The target is Rho GTPase-activating protein gacQ from Dictyostelium discoideum.

Target sequence: GSLPFLFEEELPTILVQTIDYLQLFGLQTPGIFRENGSLASIQSYRSLYDNDKPVNFPPHEAHVVASLLKAYLRELKVPLCTFEHYDMFIACESIADEKVKVELLKKVIAHLPPFNRKVMKYIFSFLQKVVENSNVNKMTPDALSIVFLPTILRPQANTDLEILQFTVEDSKSTKTLMSSILLNYDEIF

Starting nanobody, numbered sequentially along the chain: EVQLVESGGGLVQPGGSLRLSCAASGFNIEDSYAIHWVRRAPGKGEELVARIYPYSGSTYYADSVKGRFTISADISKNTAYLQMNSLRVEDTAVYYCARGYDYIYGDSWGSFFDYWGQGTLVTVSS

Here is the predicted structure of the unmutated complex.
Amino acid sequence: GSLPFLFEEELPTILVQTIDYLQLFGLQTPGIFRENGSLASIQSYRSLYDNDKPVNFPPHEAHVVASLLKAYLRELKVPLCTFEHYDMFIACESIADEKVKVELLKKVIAHLPPFNRKVMKYIFSFLQKVVENSNVNKMTPDALSIVFLPTILRPQANTDLEILQFTVEDSKSTKTLMSSILLNYDEIF
Amino acid sequence: EVQLVESGGGLVQPGGSLRLSCAASGFNIEDSYAIHWVRRAPGKGEELVARIYPYSGSTYYADSVKGRFTISADISKNTAYLQMNSLRVEDTAVYYCARGYDYIYGDSWGSFFDYWGQGTLVTVSS
Repeated sequence: GSLPFLFEEELPTILVQTIDYLQLFGLQTPGIFRENGSLASIQSYRSLYDNDKPVNFPPHEAHVVASLLKAYLRELKVPLCTFEHYDMFIACESIADEKVKVELLKKVIAHLPPFNRKVMKYIFSFLQKVVENSNVNKMTPDALSIVFLPTILRPQANTDLEILQFTVEDSKSTKTLMSSILLNYDEIF
Repeated sequence: EVQLVESGGGLVQPGGSLRLSCAASGFNIEDSYAIHWVRRAPGKGEELVARIYPYSGSTYYADSVKGRFTISADISKNTAYLQMNSLRVEDTAVYYCARGYDYIYGDSWGSFFDYWGQGTLVTVSS
């Protein structure tokens, strides 16, 4: 007989729904992930998800949906890249040899909790499509590094001021991490 | 490396006009960066005056300047501008050009600036 299915993990509904929407309506949107949508709209959708209510995104809401995805990731109690692996990711940036950097990134990502790695794989597969359309949407790997990387990689901090300070320092020191992962997606995942 | 250089400040009478320029180097303003004008009056904190996303032309204005100030960008010159009309004494401040982006955290909207210019002084007095 067939073996039972032993490894089932479902991606969060908000993640799947936002990425599905953005794959259809966001890839050609100038400044996607950089411009924020209406705060009122973002908060309304957050409330619906928080209360397990159905969410249907109307057309032409790409900035709102992108903002909602970033907010979801930023507000996880433990960031996607985890606090435990923060220093290892930061250390990868200082490696001058790209091949060595990619090998280390592969190892660090492989040591993430399996569900975190699955989510990262899913998100970065989508972000490759964003970069492939950068001639229209203007979102290069460098631009994504500034606005997206902080939503998944941050140090443990106790105050909003500390978070802001680390974001400033990290944006100046982690410019190539996103591009290294995106350009080497198949090797890393 | 990344530099922002403001110019165009000066002394002007109430009701007058000035145009500030922010020349950027080390990056292209079209490349998904917002350019902001921030002012600091003597003894006061920073106030975001206006913001533009040059690639789309999307703008924001503080209520205190709406209808009087216009932000714009010339991608070919890599320069942002602030046209200030109907100036008032309370517009007196050092005006800074800043590069950055807007964020939403919890229930709040804010701005994060990674590079600033040195500022240009605007004085409005009779």

All structures and binding outcomes here are model predictions, and none is a measurement.

Variant 1 makes H36S/W109T in the starting nanobody, the first template. Binder H36 in CDR1 has no steady target contact, and W109 in CDR3 rests against target L39. After these swaps, the binder is predicted to show parity in affinity with the template, which is kept. S36 also makes no lasting contact, and T109 only grazes L39, suggesting that the bulky indole is dispensable.

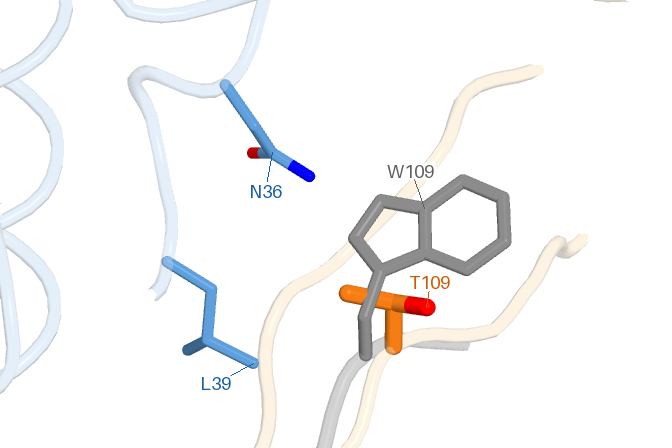
W109T near target N36 and L39, with the old side chain gray, the new one orange and target residues blue. These views use one predicted model apiece and draw its polar contacts as dashes; the text counts only contacts that most of the models share.

Variant 2 is Y103E/W109T, both in CDR3. Y103 brushes target N36, while W109 lies against target L39. Modelled affinity after the swaps stands above that of the template, and both carry forward. E103 forms salt bridges with target K70 and R74, and T109 has no steady partner. Since W109T appeared in a neutral variant, the likelier source of the gain is the carboxylate meeting this positively charged patch, though Y103E is not tested alone.

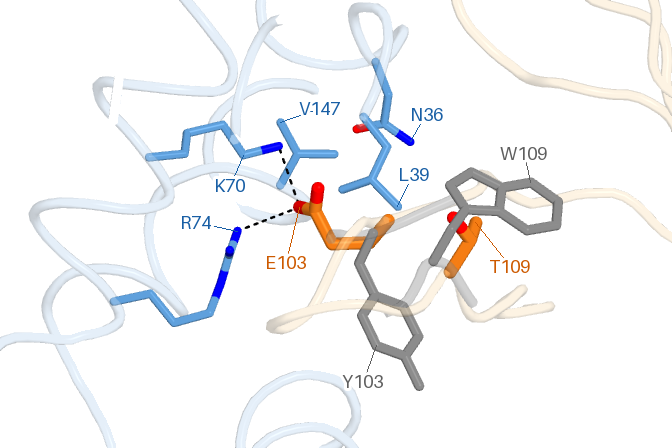
Y103E/W109T with target N36, L39, K70, R74 and V147.

Variant 3 is I104S in CDR3. The isoleucine nestles against target N36 and L39, and its backbone hydrogen-bonds to target R74. Once I104S is in the sequence, affinity is expected to be lower, so I104 stays. Serine keeps the backbone bond and hydrogen-bonds to N36, but the packing disappears, as does binder D102's backbone bond to N36. A small hydroxyl probably cannot make up for the nonpolar surface that isoleucine buries.

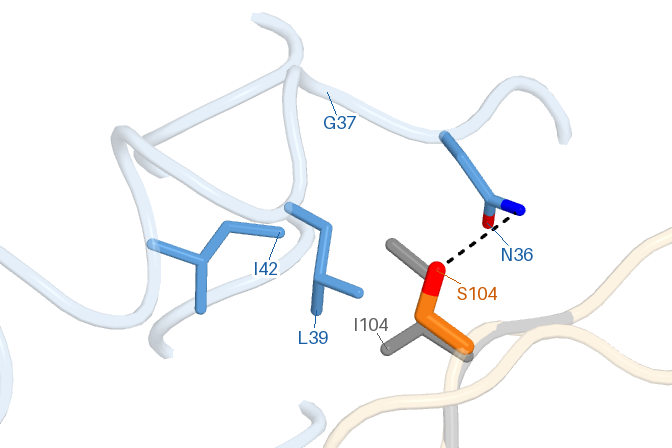
I104S beside target N36, G37, L39 and I42.

Variant 4, Y101W, enlarges a CDR3 ring that sits against target R34, I146 and V147. After the swap, the binder is predicted to match the template in affinity, and Y101 is retained. Tryptophan touches the same residues. This largely nonpolar patch seems to accept either aromatic ring without rewarding extra size.

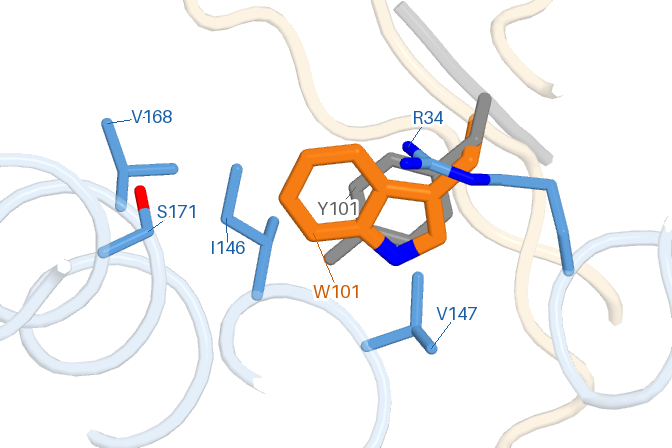
Y101W among target R34, I146, V147, V168 and S171.

Variant 5 is S58Y/T109V. S58 in CDR2 lightly touches target E35, and T109 has no regular contact. Computed affinity after these swaps stands far below that of the template, and both are dropped. The model cannot place the binder with confidence, so no contacts explain the loss. Tyrosine might crowd CDR2 near E35, but the effects of the two swaps cannot be separated.

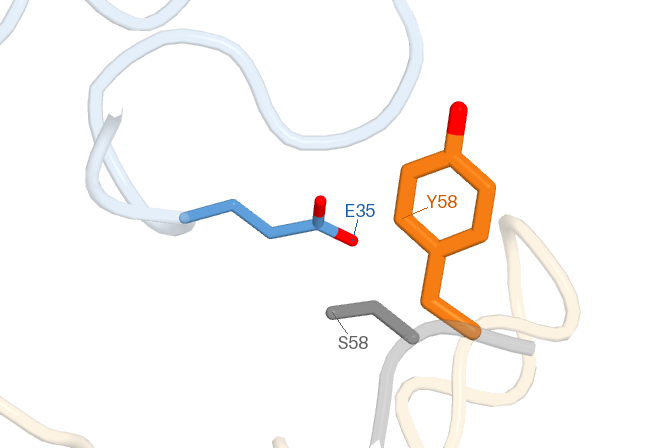
S58Y next to target E35.

Variant 6 is G110H, at a CDR3 glycine with no steady target contact. Once G110H is in the sequence, predicted affinity is higher, and this becomes the template. H110 settles against target L164, and nearby binder F112 gains contact with target T167. The ring probably helps by covering an exposed hydrophobic side chain on the target helix, which glycine cannot reach.

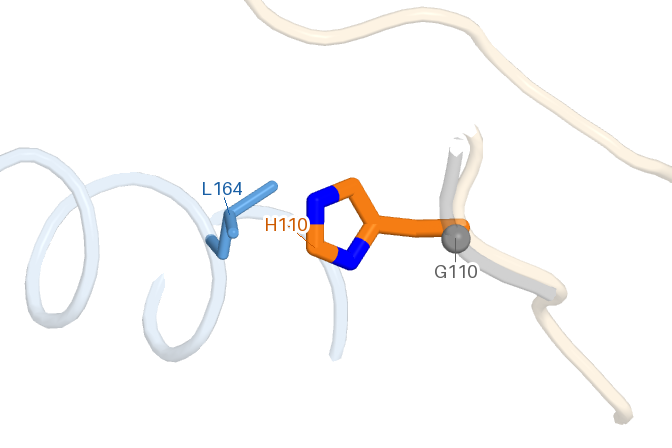
G110H next to target L164.

Variant 7 combines E30D/S32K/D102L/H110M. In CDR1, E30 forms a salt bridge with target K138, and S32 hydrogen-bonds with target R34 and the K138 backbone. In CDR3, D102's backbone bonds to target N36, and H110 touches target L164. After these swaps, the binder shows a large predicted loss in affinity, and the template stays. No reliable binding arrangement emerges. A lysine beside R34 and K138 could be repelled, though any of the swaps may contribute.

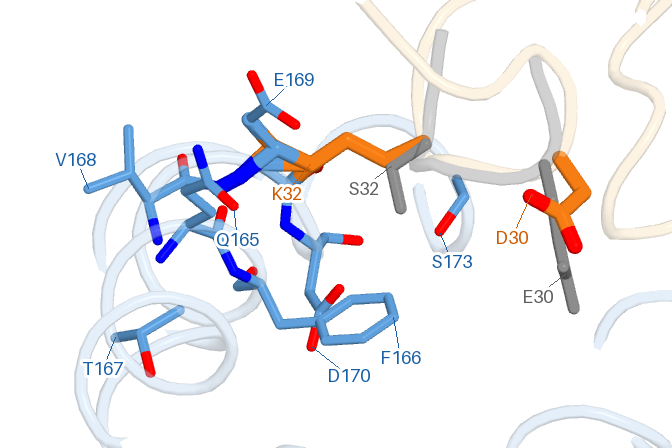
S32K and E30D, with the old binder laid onto the new pose, near target Q165 through D170 and S173.

Variant 8 is I29F/H110Y/F112I. I29 in CDR1 has no stable partner, H110 meets target L164, and F112 in CDR3 covers target T167 and V168. Modelled affinity afterward stands level with that of the template, which is retained. F29 makes no steady contact, while Y110 and I112 both lean on L164. This helix face appears to tolerate more than one arrangement of nonpolar side chains.

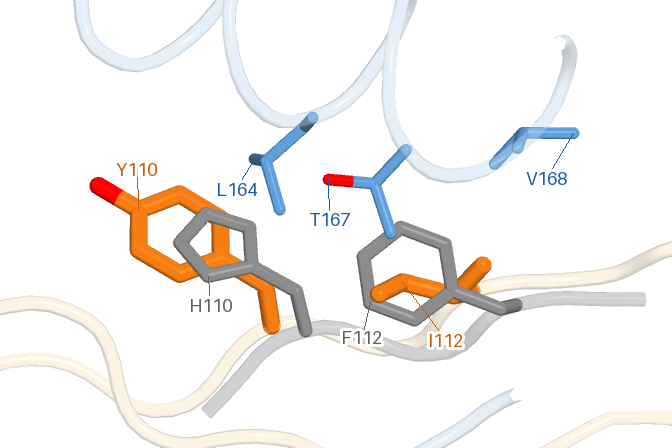
F112I and H110Y with target L164, T167 and V168.

Variant 9 is E30Y/S56K/S58T/Y101W/H110Y. E30 pairs with target K138, and CDR2 residues S56 and S58 hydrogen-bond to target E35. Y101 lies against target R34, I146 and V147, and H110 against target L164. Once these swaps are in, affinity is expected to be far lower, and none is kept. The pose is too uncertain to interpret. Y101W and H110Y have each appeared in neutral variants, so suspicion falls on the altered polar partners of K138 and E35, with no single swap isolated.

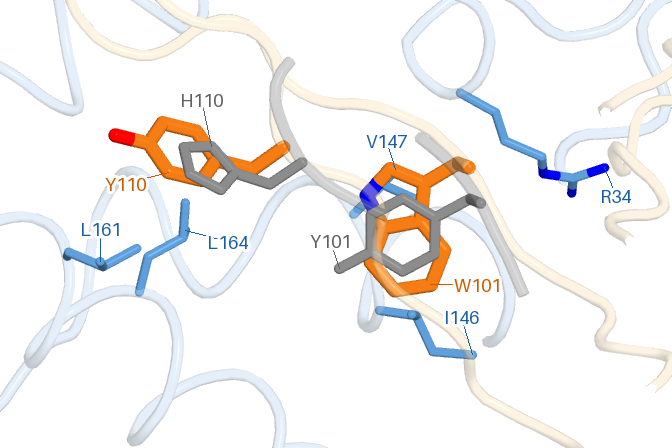
Y101W and H110Y with target R34, I146, V147, L161 and L164.

Variant 10 is H110Y/F112E, replacing the histidine on target L164 and the phenylalanine on target T167 and V168. After the swaps, the binder is predicted to lose affinity relative to the template, which stays. Y110 touches L164, and E112 lies against L164 and V168. Hydrogen bonds from binder S32 to target K138 and binder D107 to target Q43 vanish. With Y110 tolerated in variant 8, the likely cost is a charge pressed against hydrophobic side chains.

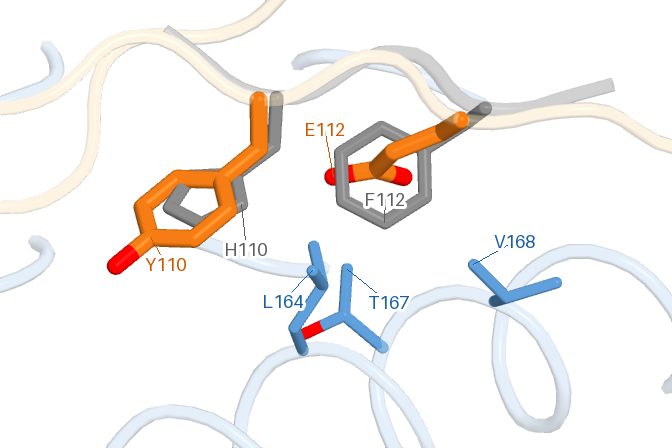
F112E and H110Y with target L164, T167 and V168.

Variant 11 is I29F/D31S/H110Y/F112L/Y115H. I29 and D31 in CDR1 and Y115 in CDR3 lack steady contacts, while H110 meets target L164 and F112 meets target T167 and V168. Computed affinity after the swaps stands above that of the template, and all five carry forward. Y110 and L112 share L164, and binder Y105 reaches target I163. F29, S31 and H115 find no regular partners. These contacts closely resemble those of neutral variant 8, so they do not explain the gain.

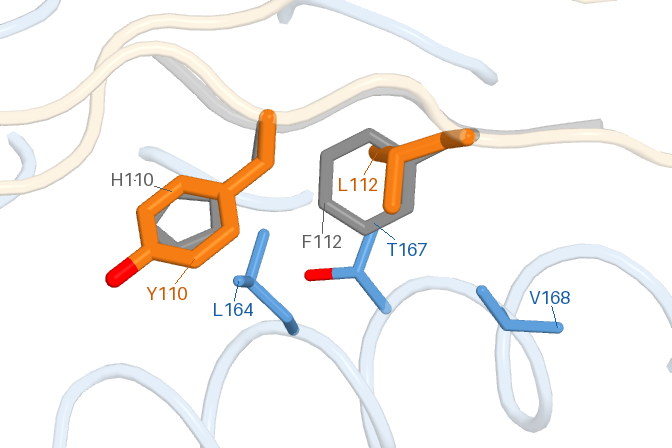
F112L and H110Y with target L164, T167 and V168.

Variant 12 is S32T/Y105W/L112I. S32 hydrogen-bonds to target R34 and touches target K138. Y105 in CDR3 spans target R74, D160, I163 and L164, and L112 also touches L164. Once the swaps are in, predicted affinity is essentially unchanged, and the template holds. T32 keeps the bonds and adds target M139, W105 trades L164 for target T167, and I112 remains on L164. Each swap preserves its side chain's general character, which may explain the tie.

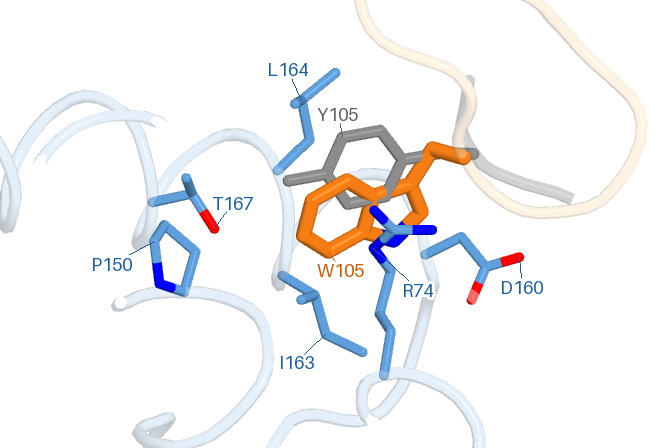
Y105W among target R74, P150, D160, I163, L164 and T167.

Variant 13 is S32T/L112I, changing the serine at target R34 and K138 and the leucine on target L164. After this pair, the binder is expected to show parity in affinity with the template, so neither is adopted. T32 again keeps its bonds to R34 and reaches target M139, while I112 holds L164. Threonine's extra methyl seems to fit without adding much.

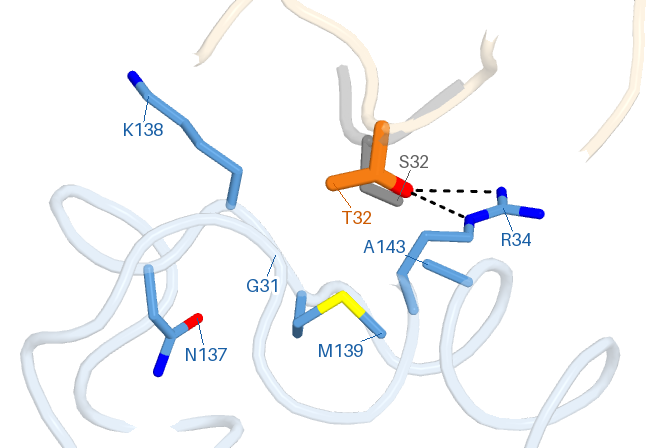
S32T among target G31, R34, N137, K138, M139 and A143.

Variant 14 is Y105W alone, at the tyrosine lying across target R74, D160, I163 and L164. Modelled affinity after the swap stands level with that of the template, and Y105 stays. W105 exchanges I163 for target P150 and hydrogen-bonds to D160, while binder E103 loses its salt bridge to R74. The gains and losses may cancel.

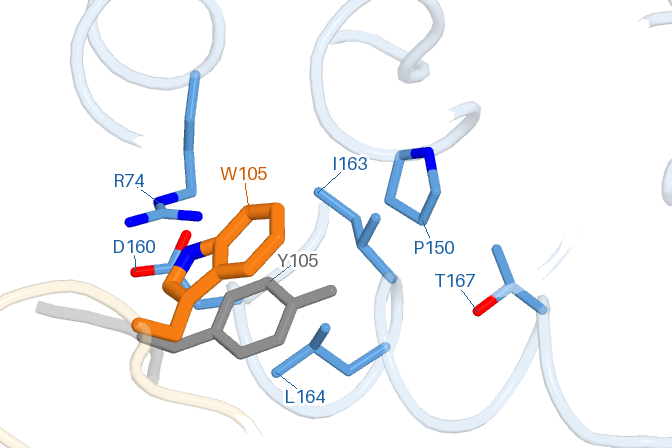
Y105W with target R74, P150, D160, I163, L164 and T167.

Variant 15 is L112I alone, where leucine rests on target L164. Once L112I is in the sequence, affinity is predicted to be about the same, and L112 is kept. Isoleucine makes the same contact, so branching seems to matter little. This hints that D31S or Y115H, the other differences between variants 8 and 11, helped by some indirect route.

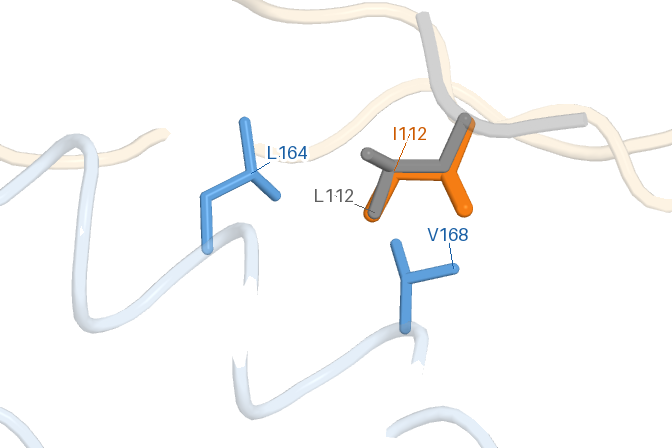
L112I beside target L164 and V168.

The best design is variant 11, which carries I29F/D31S/Y103E/W109T/G110Y/F112L/Y115H relative to the start. Its predicted affinity is far above the starting nanobody's, and its interface is modelled with moderate confidence.

Final sequence: EVQLVESGGGLVQPGGSLRLSCAASGFNFESSYAIHWVRRAPGKGEELVARIYPYSGSTYYADSVKGRFTISADISKNTAYLQMNSLRVEDTAVYYCARGYDEIYGDSTYSLFDHWGQGTLVTVSS

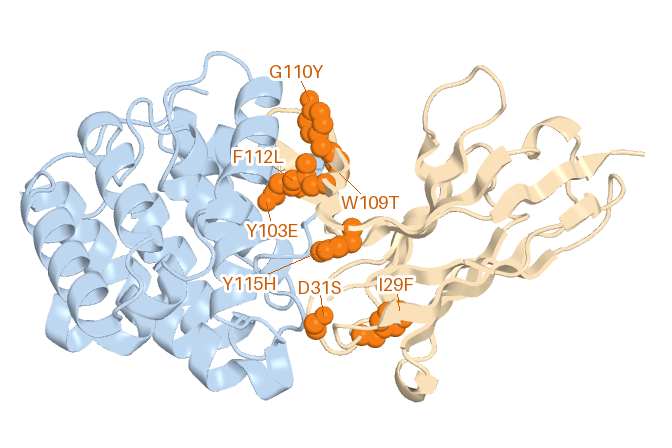
The whole final complex, with the target pale blue, the binder pale orange and side chains that differ from the start as orange spheres.

Against gacQ, the predictions favor a CDR3 that combines a well-placed negative charge with nonpolar packing. That means glutamate at binder position 103, facing target K70 and R74, and a hydrophobic side chain such as isoleucine at 104, against target N36 and L39. Tyrosine or tryptophan serves at 101, over target I146 and V147, and at 105, beside target R74 and D160. Target L164 suits a histidine or tyrosine ring at 110, with a nonpolar neighbour at 112.

The favored designs also keep serine or threonine at binder position 32, bonded to target R34, with Y33 alongside, and keep binder Y53, Y55 and S56 around target E35. The predictions disfavor a small polar residue at 104 and, probably, a negative charge at 112. Lysine at 32 or 56, replacing E30 and adding bulk at 58 all merit caution, although their large predicted losses arise only in combination with other swaps.